# Nanobody replacements against a PqqD family protein

Target, a PqqD family protein from Bacteroidota: MRLKRKLAISENGFIFDPTTGESFSTNNEGIEIIQLLNQQKSDEEIKKYFIENYDIDETGFERSYLDFVTTLRYFNLIEDEQN

Starting nanobody binder, numbered sequentially along the chain: QVKLEESGGGSVQTGGSLRLTCAASGRTSSIKVVGWFRQAPGKEREFVSGIVLSNDLKGYADSVKGRFTISRDNAKNTVDLQMNSLKPEDTAIYYCAAMKRYDSFSAEERYDYWGQGTQVTVSS

Computed backbone of the complex, before any changes:
Amino acid sequence: MRLKRKLAISENGFIFDPTTGESFSTNNEGIEIIQLLNQQKSDEEIKKYFIENYDIDETGFERSYLDFVTTLRYFNLIEDEQN
Amino acid sequence: QVKLEESGGGSVQTGGSLRLTCAASGRTSSIKVVGWFRQAPGKEREFVSGIVLSNDLKGYADSVKGRFTISRDNAKNTVDLQMNSLKPEDTAIYYCAAMKRYDSFSAEERYDYWGQGTQVTVSS
Repeated sequence: MRLKRKLAISENGFIFDPTTGESFSTNNEGIEIIQLLNQQKSDEEIKKYFIENYDIDETGFERSYLDFVTTLRYFNLIEDEQN
Repeated sequence: QVKLEESGGGSVQTGGSLRLTCAASGRTSSIKVVGWFRQAPGKEREFVSGIVLSNDLKGYADSVKGRFTISRDNAKNTVDLQMNSLKPEDTAIYYCAAMKRYDSFSAEERYDYWGQGTQVTVSS
């Protein structure tokens, strides 16, 4: 799973889709997730990053992460792994 | 079961700012997405901005990108639209809308609840 390659992502985590003209942004947690997805990190690597760098519950993070990724998919911002 | 009320509309000169507020009451725990739409005289209603309440994912129409900011206040159960650098083209009735499921911000027909609208007028 990764962000669509066509997306322009700013240093602040602002996302621009040049094919639709739509722009997206999110909170700091979402920005970090987007940046890690853009680096093609796995779900497990992203979970480990957050658990190691923040005082958060693992199960709670997994639910929030799934919700966020599901939302990104609805907005056509991510794609499944390419061949 | 959900009532949306817009406030903060009014008249401002080009380059000015306004802050719109959408207050939700009733069974608001079912709401997943809040959007702002606007309708200028003689034009179709168009998407302005939207926010996913669970994770703060935000979307903006190209025409307002960089000038408008959507945000939420969980304590007040409100969603605000900060409008900066206003232009005469921004003159419209602005509507707050909410939907109970995840879907595209711009999918007007997917919104379950609508406010009555608030007028924004930007004079040159």

All structures and outcomes here are computed predictions, untested by experiment.

## Round 1

Q: How would you characterise the impact of Val52Leu on the bound state?

A: It is predicted to be destabilised, so the starting design remains the baseline. The binder's Val52, in CDR2, rests against Thr71 and Phe75 on a target helix. Leucine may be too long for that space, but the variant has no reliable pose to show this.

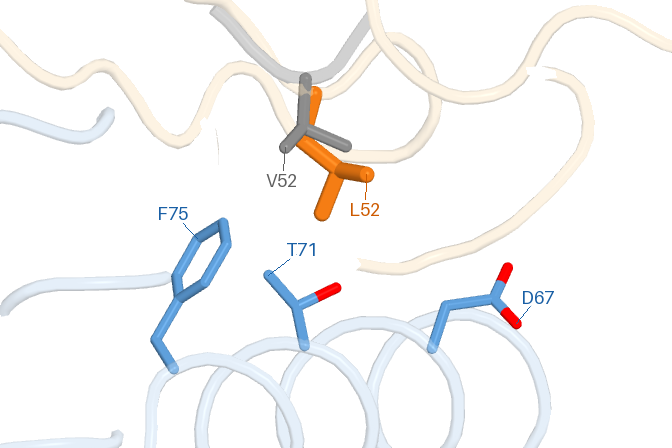
Val52Leu near target Asp67, Thr71 and Phe75, with the old side chain gray, the new one orange and target residues blue. Only one of the repeated predictions is pictured each time, with dashes for its possible hydrogen bonds; the text counts only contacts that most of the models share.

## Round 2

Q: Judge the Asp56Glu/Leu57Pro variant: does binding to the target drop?

A: Yes, it is predicted to drop, and the baseline stands. In CDR2, Asp56 touches target Asn27 and makes a backbone hydrogen bond to target Thr26, while Leu57 lies against target Thr71, Leu72 and Phe75. Proline could distort the loop, but the pose is uncertain and either replacement could be responsible.

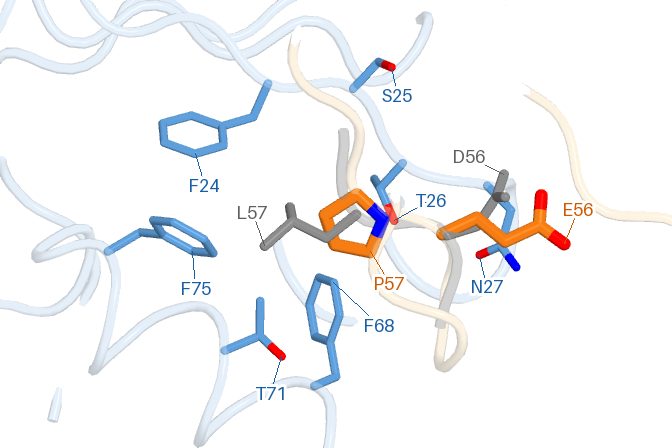
Asp56Glu/Leu57Pro near target Thr26, Asn27, Thr71 and Phe75.

## Round 3

Q: Pick the right word for the Lys58Asn/Gly59Ala variant's binding: stronger or weaker?

A: Stronger, by prediction, and this becomes the baseline. Asn58 keeps lysine's backbone pairing with Ser25 on a target strand and adds packing and another hydrogen bond there. Ala59 sets a methyl group against target Phe24, which glycine only grazed.

The binder's Asp56 and Lys65 gain hydrogen bonds to target Asn27 and Ser23 respectively, and its Leu57 reaches Phe24, although its Tyr60 loses backbone pairing with Ser23. The pair probably seats CDR2 more snugly, but neither replacement can take sole credit.

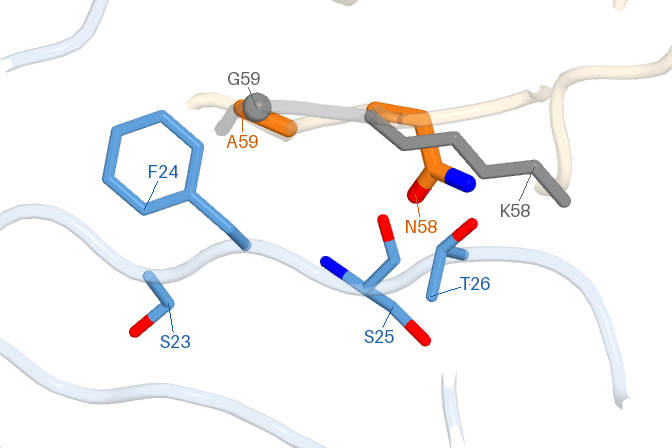
Lys58Asn/Gly59Ala beside target Ser23, Phe24 and Ser25.

## Round 4

Q: Does Asp56Gly render the binder less effective at binding the target?

A: Yes, it is predicted to be far less effective, and is dropped. Glycine removes the side chain that touches and hydrogen-bonds to target Asn27. It may also loosen the loop, though no dependable pose emerges.

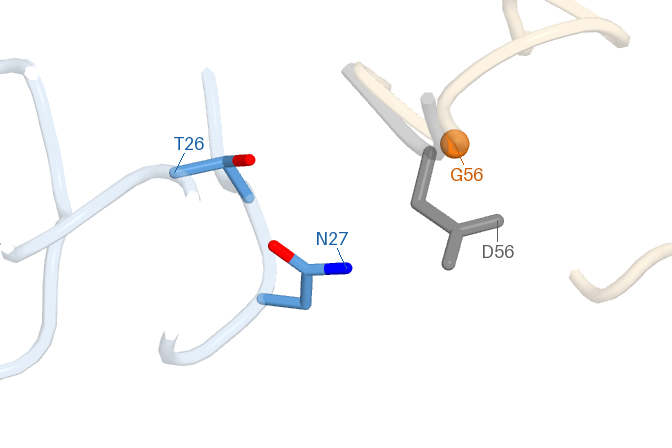
Asp56Gly beside target Thr26 and Asn27.

## Round 5

Q: Will Asp56Gln let the binder engage the target more strongly?

A: No, less strongly in the model, so Asp56 stays. Glutamine still touches target Asn27 but loses the hydrogen bond. Aspartate's shorter, charged side chain seems better placed to accept it.

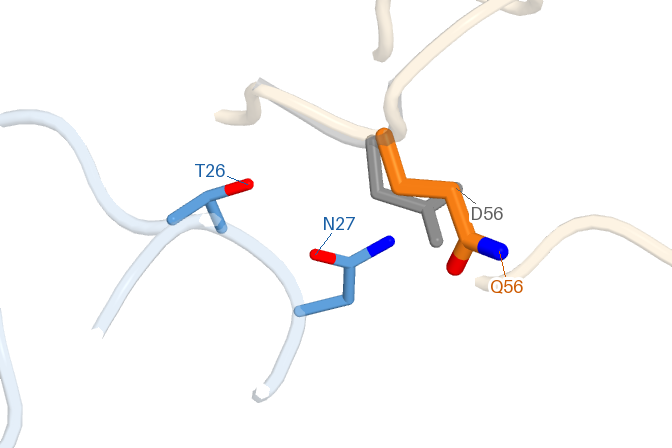
Asp56Gln beside target Thr26 and Asn27.

## Round 6

Q: Would Tyr102Gly/Phe105Lys leave the binder binding any differently from the baseline?

A: Yes, it is expected to bind far more weakly, and is discarded. In CDR3, Tyr102 hydrogen-bonds to target Asp67 and leans on target Tyr74, while Phe105 meets target Phe24 and Phe75. Glycine adds flexibility and lysine brings charge to an aromatic patch. Either could hurt, and the pose is unresolved.

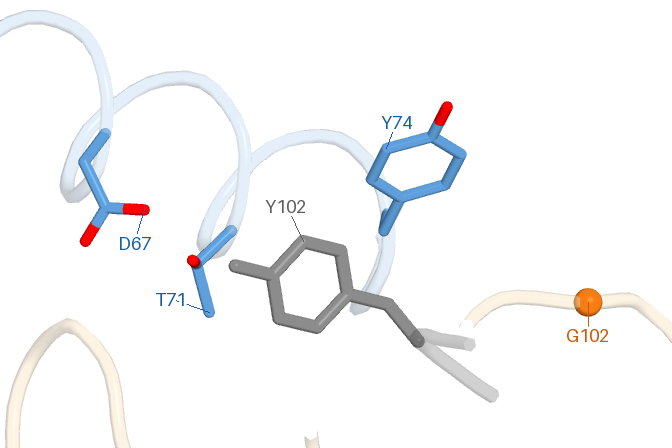
Tyr102Gly, with the variant laid onto the earlier design's pose, near target Asp67, Thr71 and Tyr74.

## Round 7

Q: What is the impact of Asp56His on the bound state?

A: It is predicted to be destabilised, and the baseline holds. Like glutamine, histidine touches target Asn27 without aspartate's hydrogen bond. The binder's neighbouring Asn55 also loses its backbone bond to Asn27, suggesting that the ring disturbs the local fit.

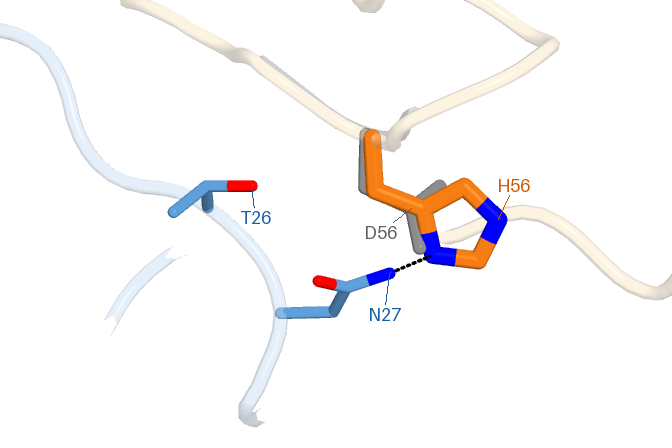
Asp56His beside target Thr26 and Asn27.

## Round 8

Q: Judge the Asn55Glu variant: does binding drop?

A: Yes, predicted binding drops sharply, so Asn55 stays. This CDR2 residue bridges a target loop and helix, with backbone hydrogen bonds to Thr26 and Asn27, further bonds to Asp67 and Thr71, and contact with Phe68. Glutamate's side chain cannot donate hydrogen bonds and might be repelled by Asp67, although its placement is uncertain.

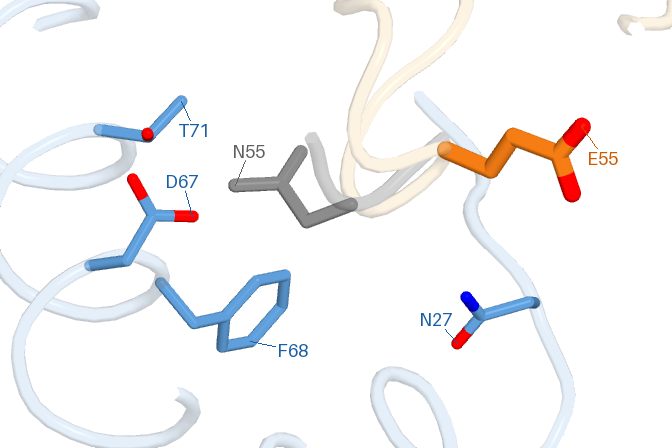
Asn55Glu, laid onto the earlier design's pose, near target Asn27, Asp67, Phe68 and Thr71.

## Round 9

Q: Is the Asn58Lys/Asp103Tyr variant's binding stronger or weaker?

A: Weaker, by prediction, and it is set aside. Lys58 keeps only the backbone pairing with target Ser25, while CDR3 position 103 merely brushes target Phe75 before and after. The binder's Tyr60 pairs with target Ser23 again, but its Asp56 loses the bond to Asn27 and its Leu57 leaves Phe24. This reverses several changes from round 3, pointing toward position 58 without isolating it.

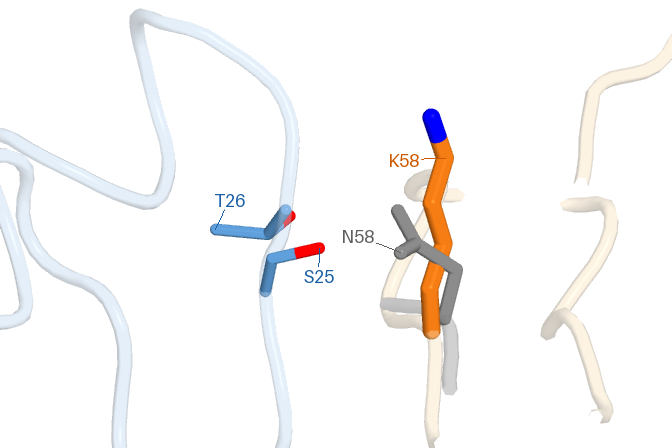
Asn58Lys beside target Ser25 and Thr26.

## Round 10

Q: Does Asn55Gln/Asp56Gly make the binder less effective?

A: Yes, far less effective in the prediction, and the baseline stands. Glutamine lengthens the amide that bonds to target Asp67 and Thr71, and glycine removes the side chain facing target Asn27. No trustworthy pose results. Asp56Gly is already very costly alone, so glutamine's effect is unknown.

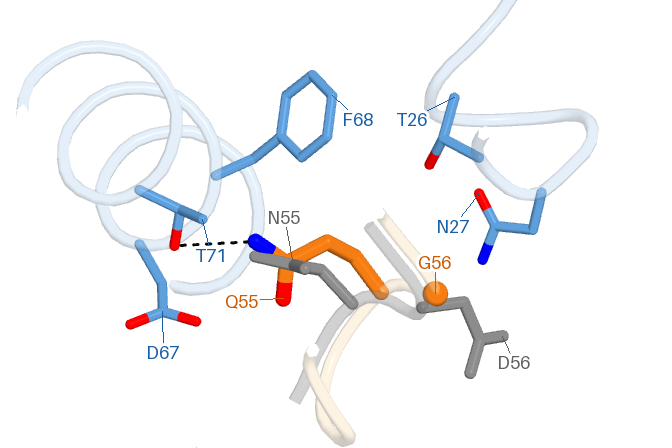
Asn55Gln/Asp56Gly near target Thr26, Asn27, Asp67 and Thr71.

## Round 11

Q: Will Ala59Asp/Asp103Tyr let the binder engage the target more strongly?

A: No, it is predicted to engage far less strongly, and is dropped. Ala59 sits against target Phe24, whereas Asp103 hardly reaches target Phe75. Pressing a carboxylate against a nonpolar ring is a plausible cause, but the pose is unreliable and the two effects cannot be separated.

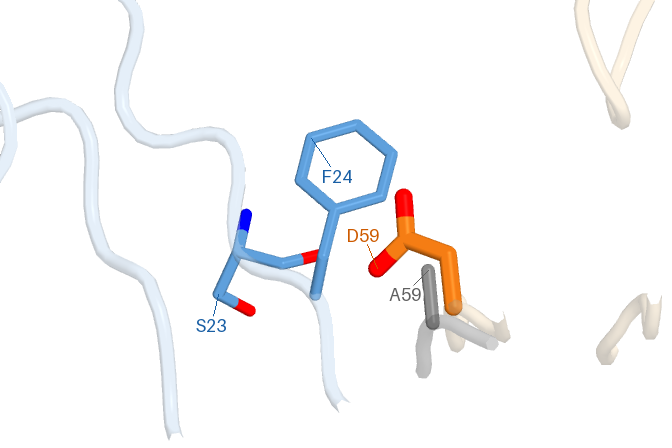
Ala59Asp beside target Ser23 and Phe24.

## Round 12

Q: Would Tyr102Ala bind any differently from the baseline?

A: Yes, far more strongly in the model, making it the new baseline. Alanine gives up the hydrogen bond to target Asp67 and the packing on target Tyr74, and only skims the helix. The contacts do not explain the gain, though the large ring may have been crowding the interface. Round 6 also removed this ring, but used glycine and replaced the binder's Phe105 too.

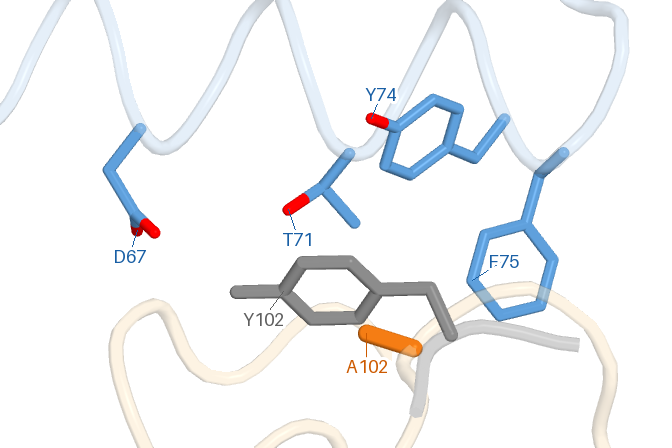
Tyr102Ala near target Asp67, Thr71, Tyr74 and Phe75.

## Round 13

Q: How does Ser54Gln affect the bound state?

A: It is predicted to be destabilised, so serine stays. The small hydroxyl of Ser54, in CDR2, hydrogen-bonds to target Asp67. Glutamine only rests against that residue, perhaps because it is too long to aim its amide at the carboxylate.

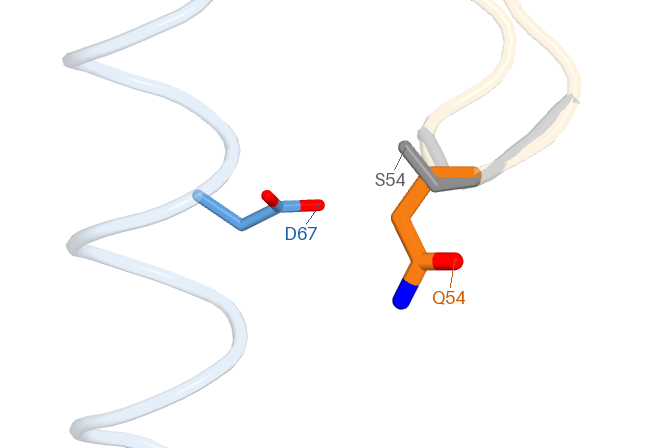
Ser54Gln beside target Asp67.

## Round 14

Q: Judge the Ile31Val/Leu57Phe variant: does binding drop?

A: No, predicted binding climbs, and both replacements enter the baseline. Phe57 keeps leucine's contacts with target Phe24, Thr71, Leu72 and Phe75 and also reaches Leu77, while the binder's Val52 slips off Thr71. Position 31, in CDR1, has no lasting target contact either way. Better filling of the hydrophobic pocket is the likely explanation, although Leu57Phe is not tested alone.

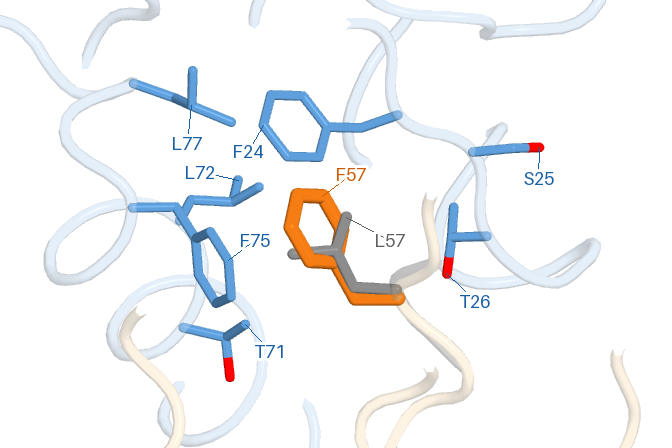
Leu57Phe among target Phe24, Thr71, Leu72, Phe75 and Leu77.

## Round 15

Q: Pick the word for the Asp103Asn variant's binding: stronger or weaker?

A: Neither; it is predicted to be about equal, so Asp103 stays. Both side chains only graze target Tyr74 and Phe75, suggesting that the charge matters little here.

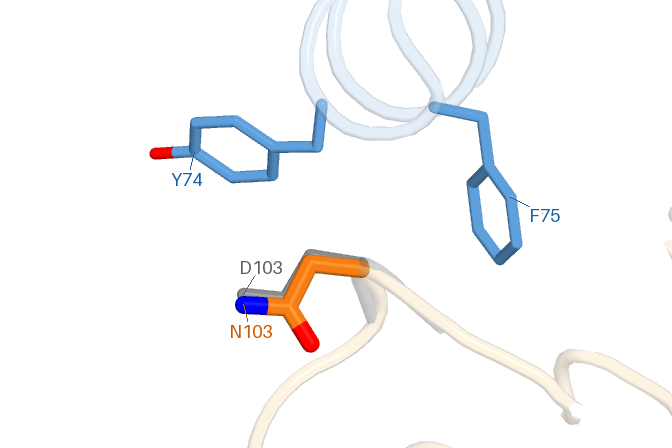
Asp103Asn near target Tyr74 and Phe75.

## Round 16

Q: Does Asn55Tyr render the binder less effective?

A: Yes, predicted binding is far poorer, and the baseline holds. Tyrosine keeps backbone bonds to the target loop and reaches target Glu29, Gly30, Ile33 and Ser64, but loses the hydrogen bonds to Asp67 and Thr71. The binder's Lys32 gains a salt bridge to Asp67, while its Ser54 and Asp56 lose their hydrogen bonds and its Phe105 leaves Phe24. The added contacts apparently cannot repay the disrupted polar network.

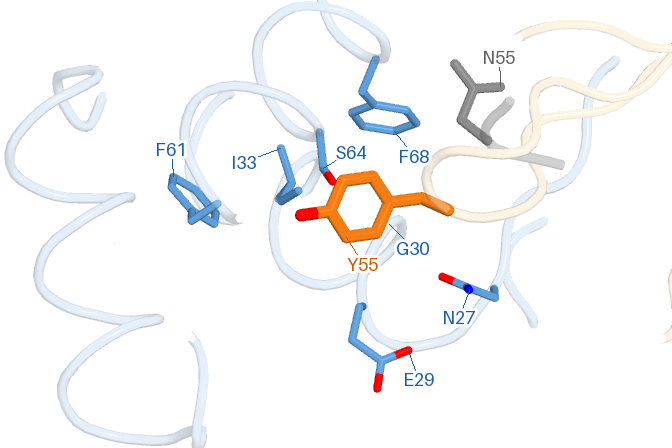
Asn55Tyr among target Asn27, Glu29, Gly30, Ile33, Ser64 and Phe68.

## Round 17

Q: Will Phe57Leu/Asn58Lys let the binder engage the target more strongly?

A: No, far less strongly by prediction, and it is discarded. Leucine loses target Thr71 and Leu77, and lysine keeps the backbone pairing with target Ser25 but not the packing. The binder's Asp56 again loses its bond to target Asn27. Both reversions may contribute.

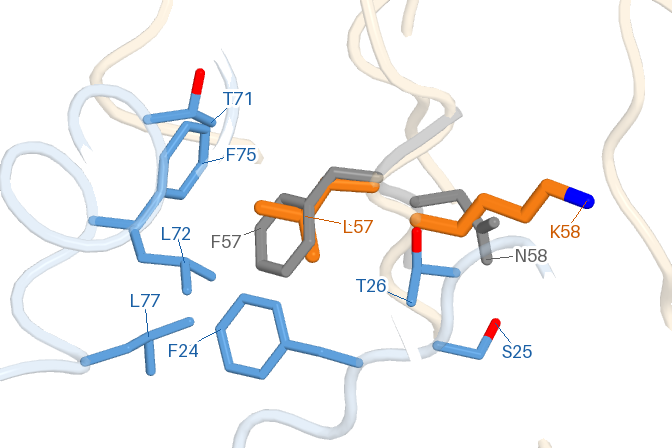
Phe57Leu/Asn58Lys near target Phe24, Ser25, Thr71 and Leu77.

## Round 18

Q: Would Asn58Lys/Asp103Ser bind any differently from the baseline?

A: Yes, it is expected to bind far more weakly, so the baseline stays. Lys58 loses the packing on target Ser25, and Ser103 remains peripheral. The binder's Tyr60 regains its pairing with target Ser23, but its Asp56 and Lys65 lose their hydrogen bonds and its Phe105 leaves target Phe24. Every return to Lys58 costs the Asp56 bond, which implicates lysine, though it always comes with a second replacement.

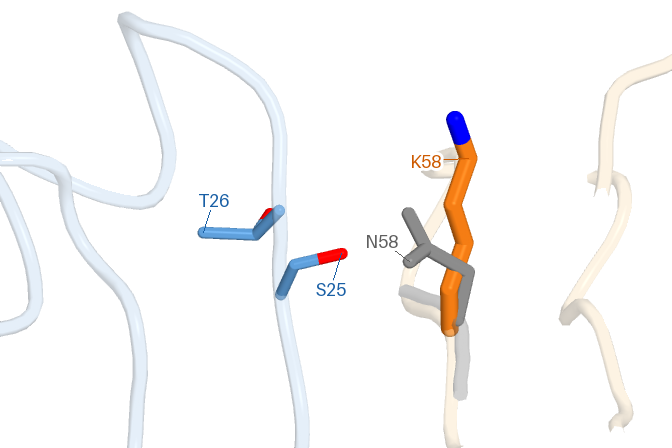
Asn58Lys beside target Ser25 and Thr26.

## The final design

The best design is that of round 14: QVKLEESGGGSVQTGGSLRLTCAASGRTSSVKVVGWFRQAPGKEREFVSGIVLSNDFNAYADSVKGRFTISRDNAKNTVDLQMNSLKPEDTAIYYCAAMKRADSFSAEERYDYWGQGTQVTVSS

It carries Ile31Val/Leu57Phe/Lys58Asn/Gly59Ala/Tyr102Ala, has a confidently modelled interface, and is predicted to bind far better than the start.

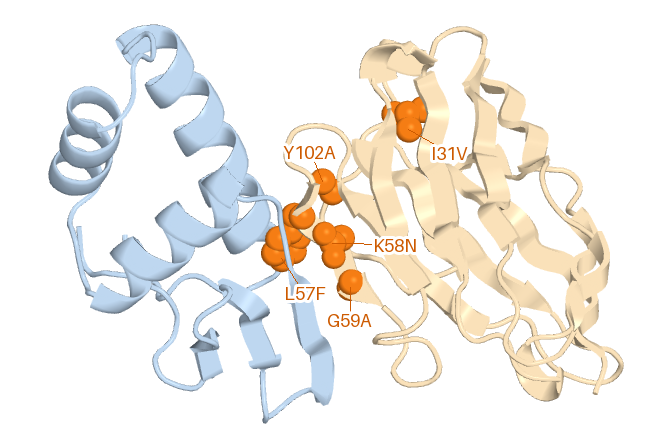
The whole final complex, with the target pale blue, the binder pale orange and side chains that differ from the start as orange spheres.

## What this target wants from a binder

The predictions favor an interface carried mainly by CDR2, with short polar side chains facing the target's helix and loop: Ser54 for Asp67, Asn55 for Asp67 and Thr71, and Asp56 for Asn27. Along the target strand they favor the binder's Asn58 against Ser25 and a small, nonpolar Ala59 against Phe24, with framework Lys65 bonding to Ser23.

The hydrophobic patch around target Phe24 and Phe75 appears to suit aromatic rings at binder positions 57 and 105. Alanine is strongly preferred to tyrosine at binder position 102, while 103 takes aspartate or asparagine equally well.

The predictions argue against leucine at binder position 52, longer or bulkier side chains at 54 to 56, and glycine at 56. Less certainly, since these come only in pairs, they argue against proline at 57, lysine at 58 and charges at 59 or 105.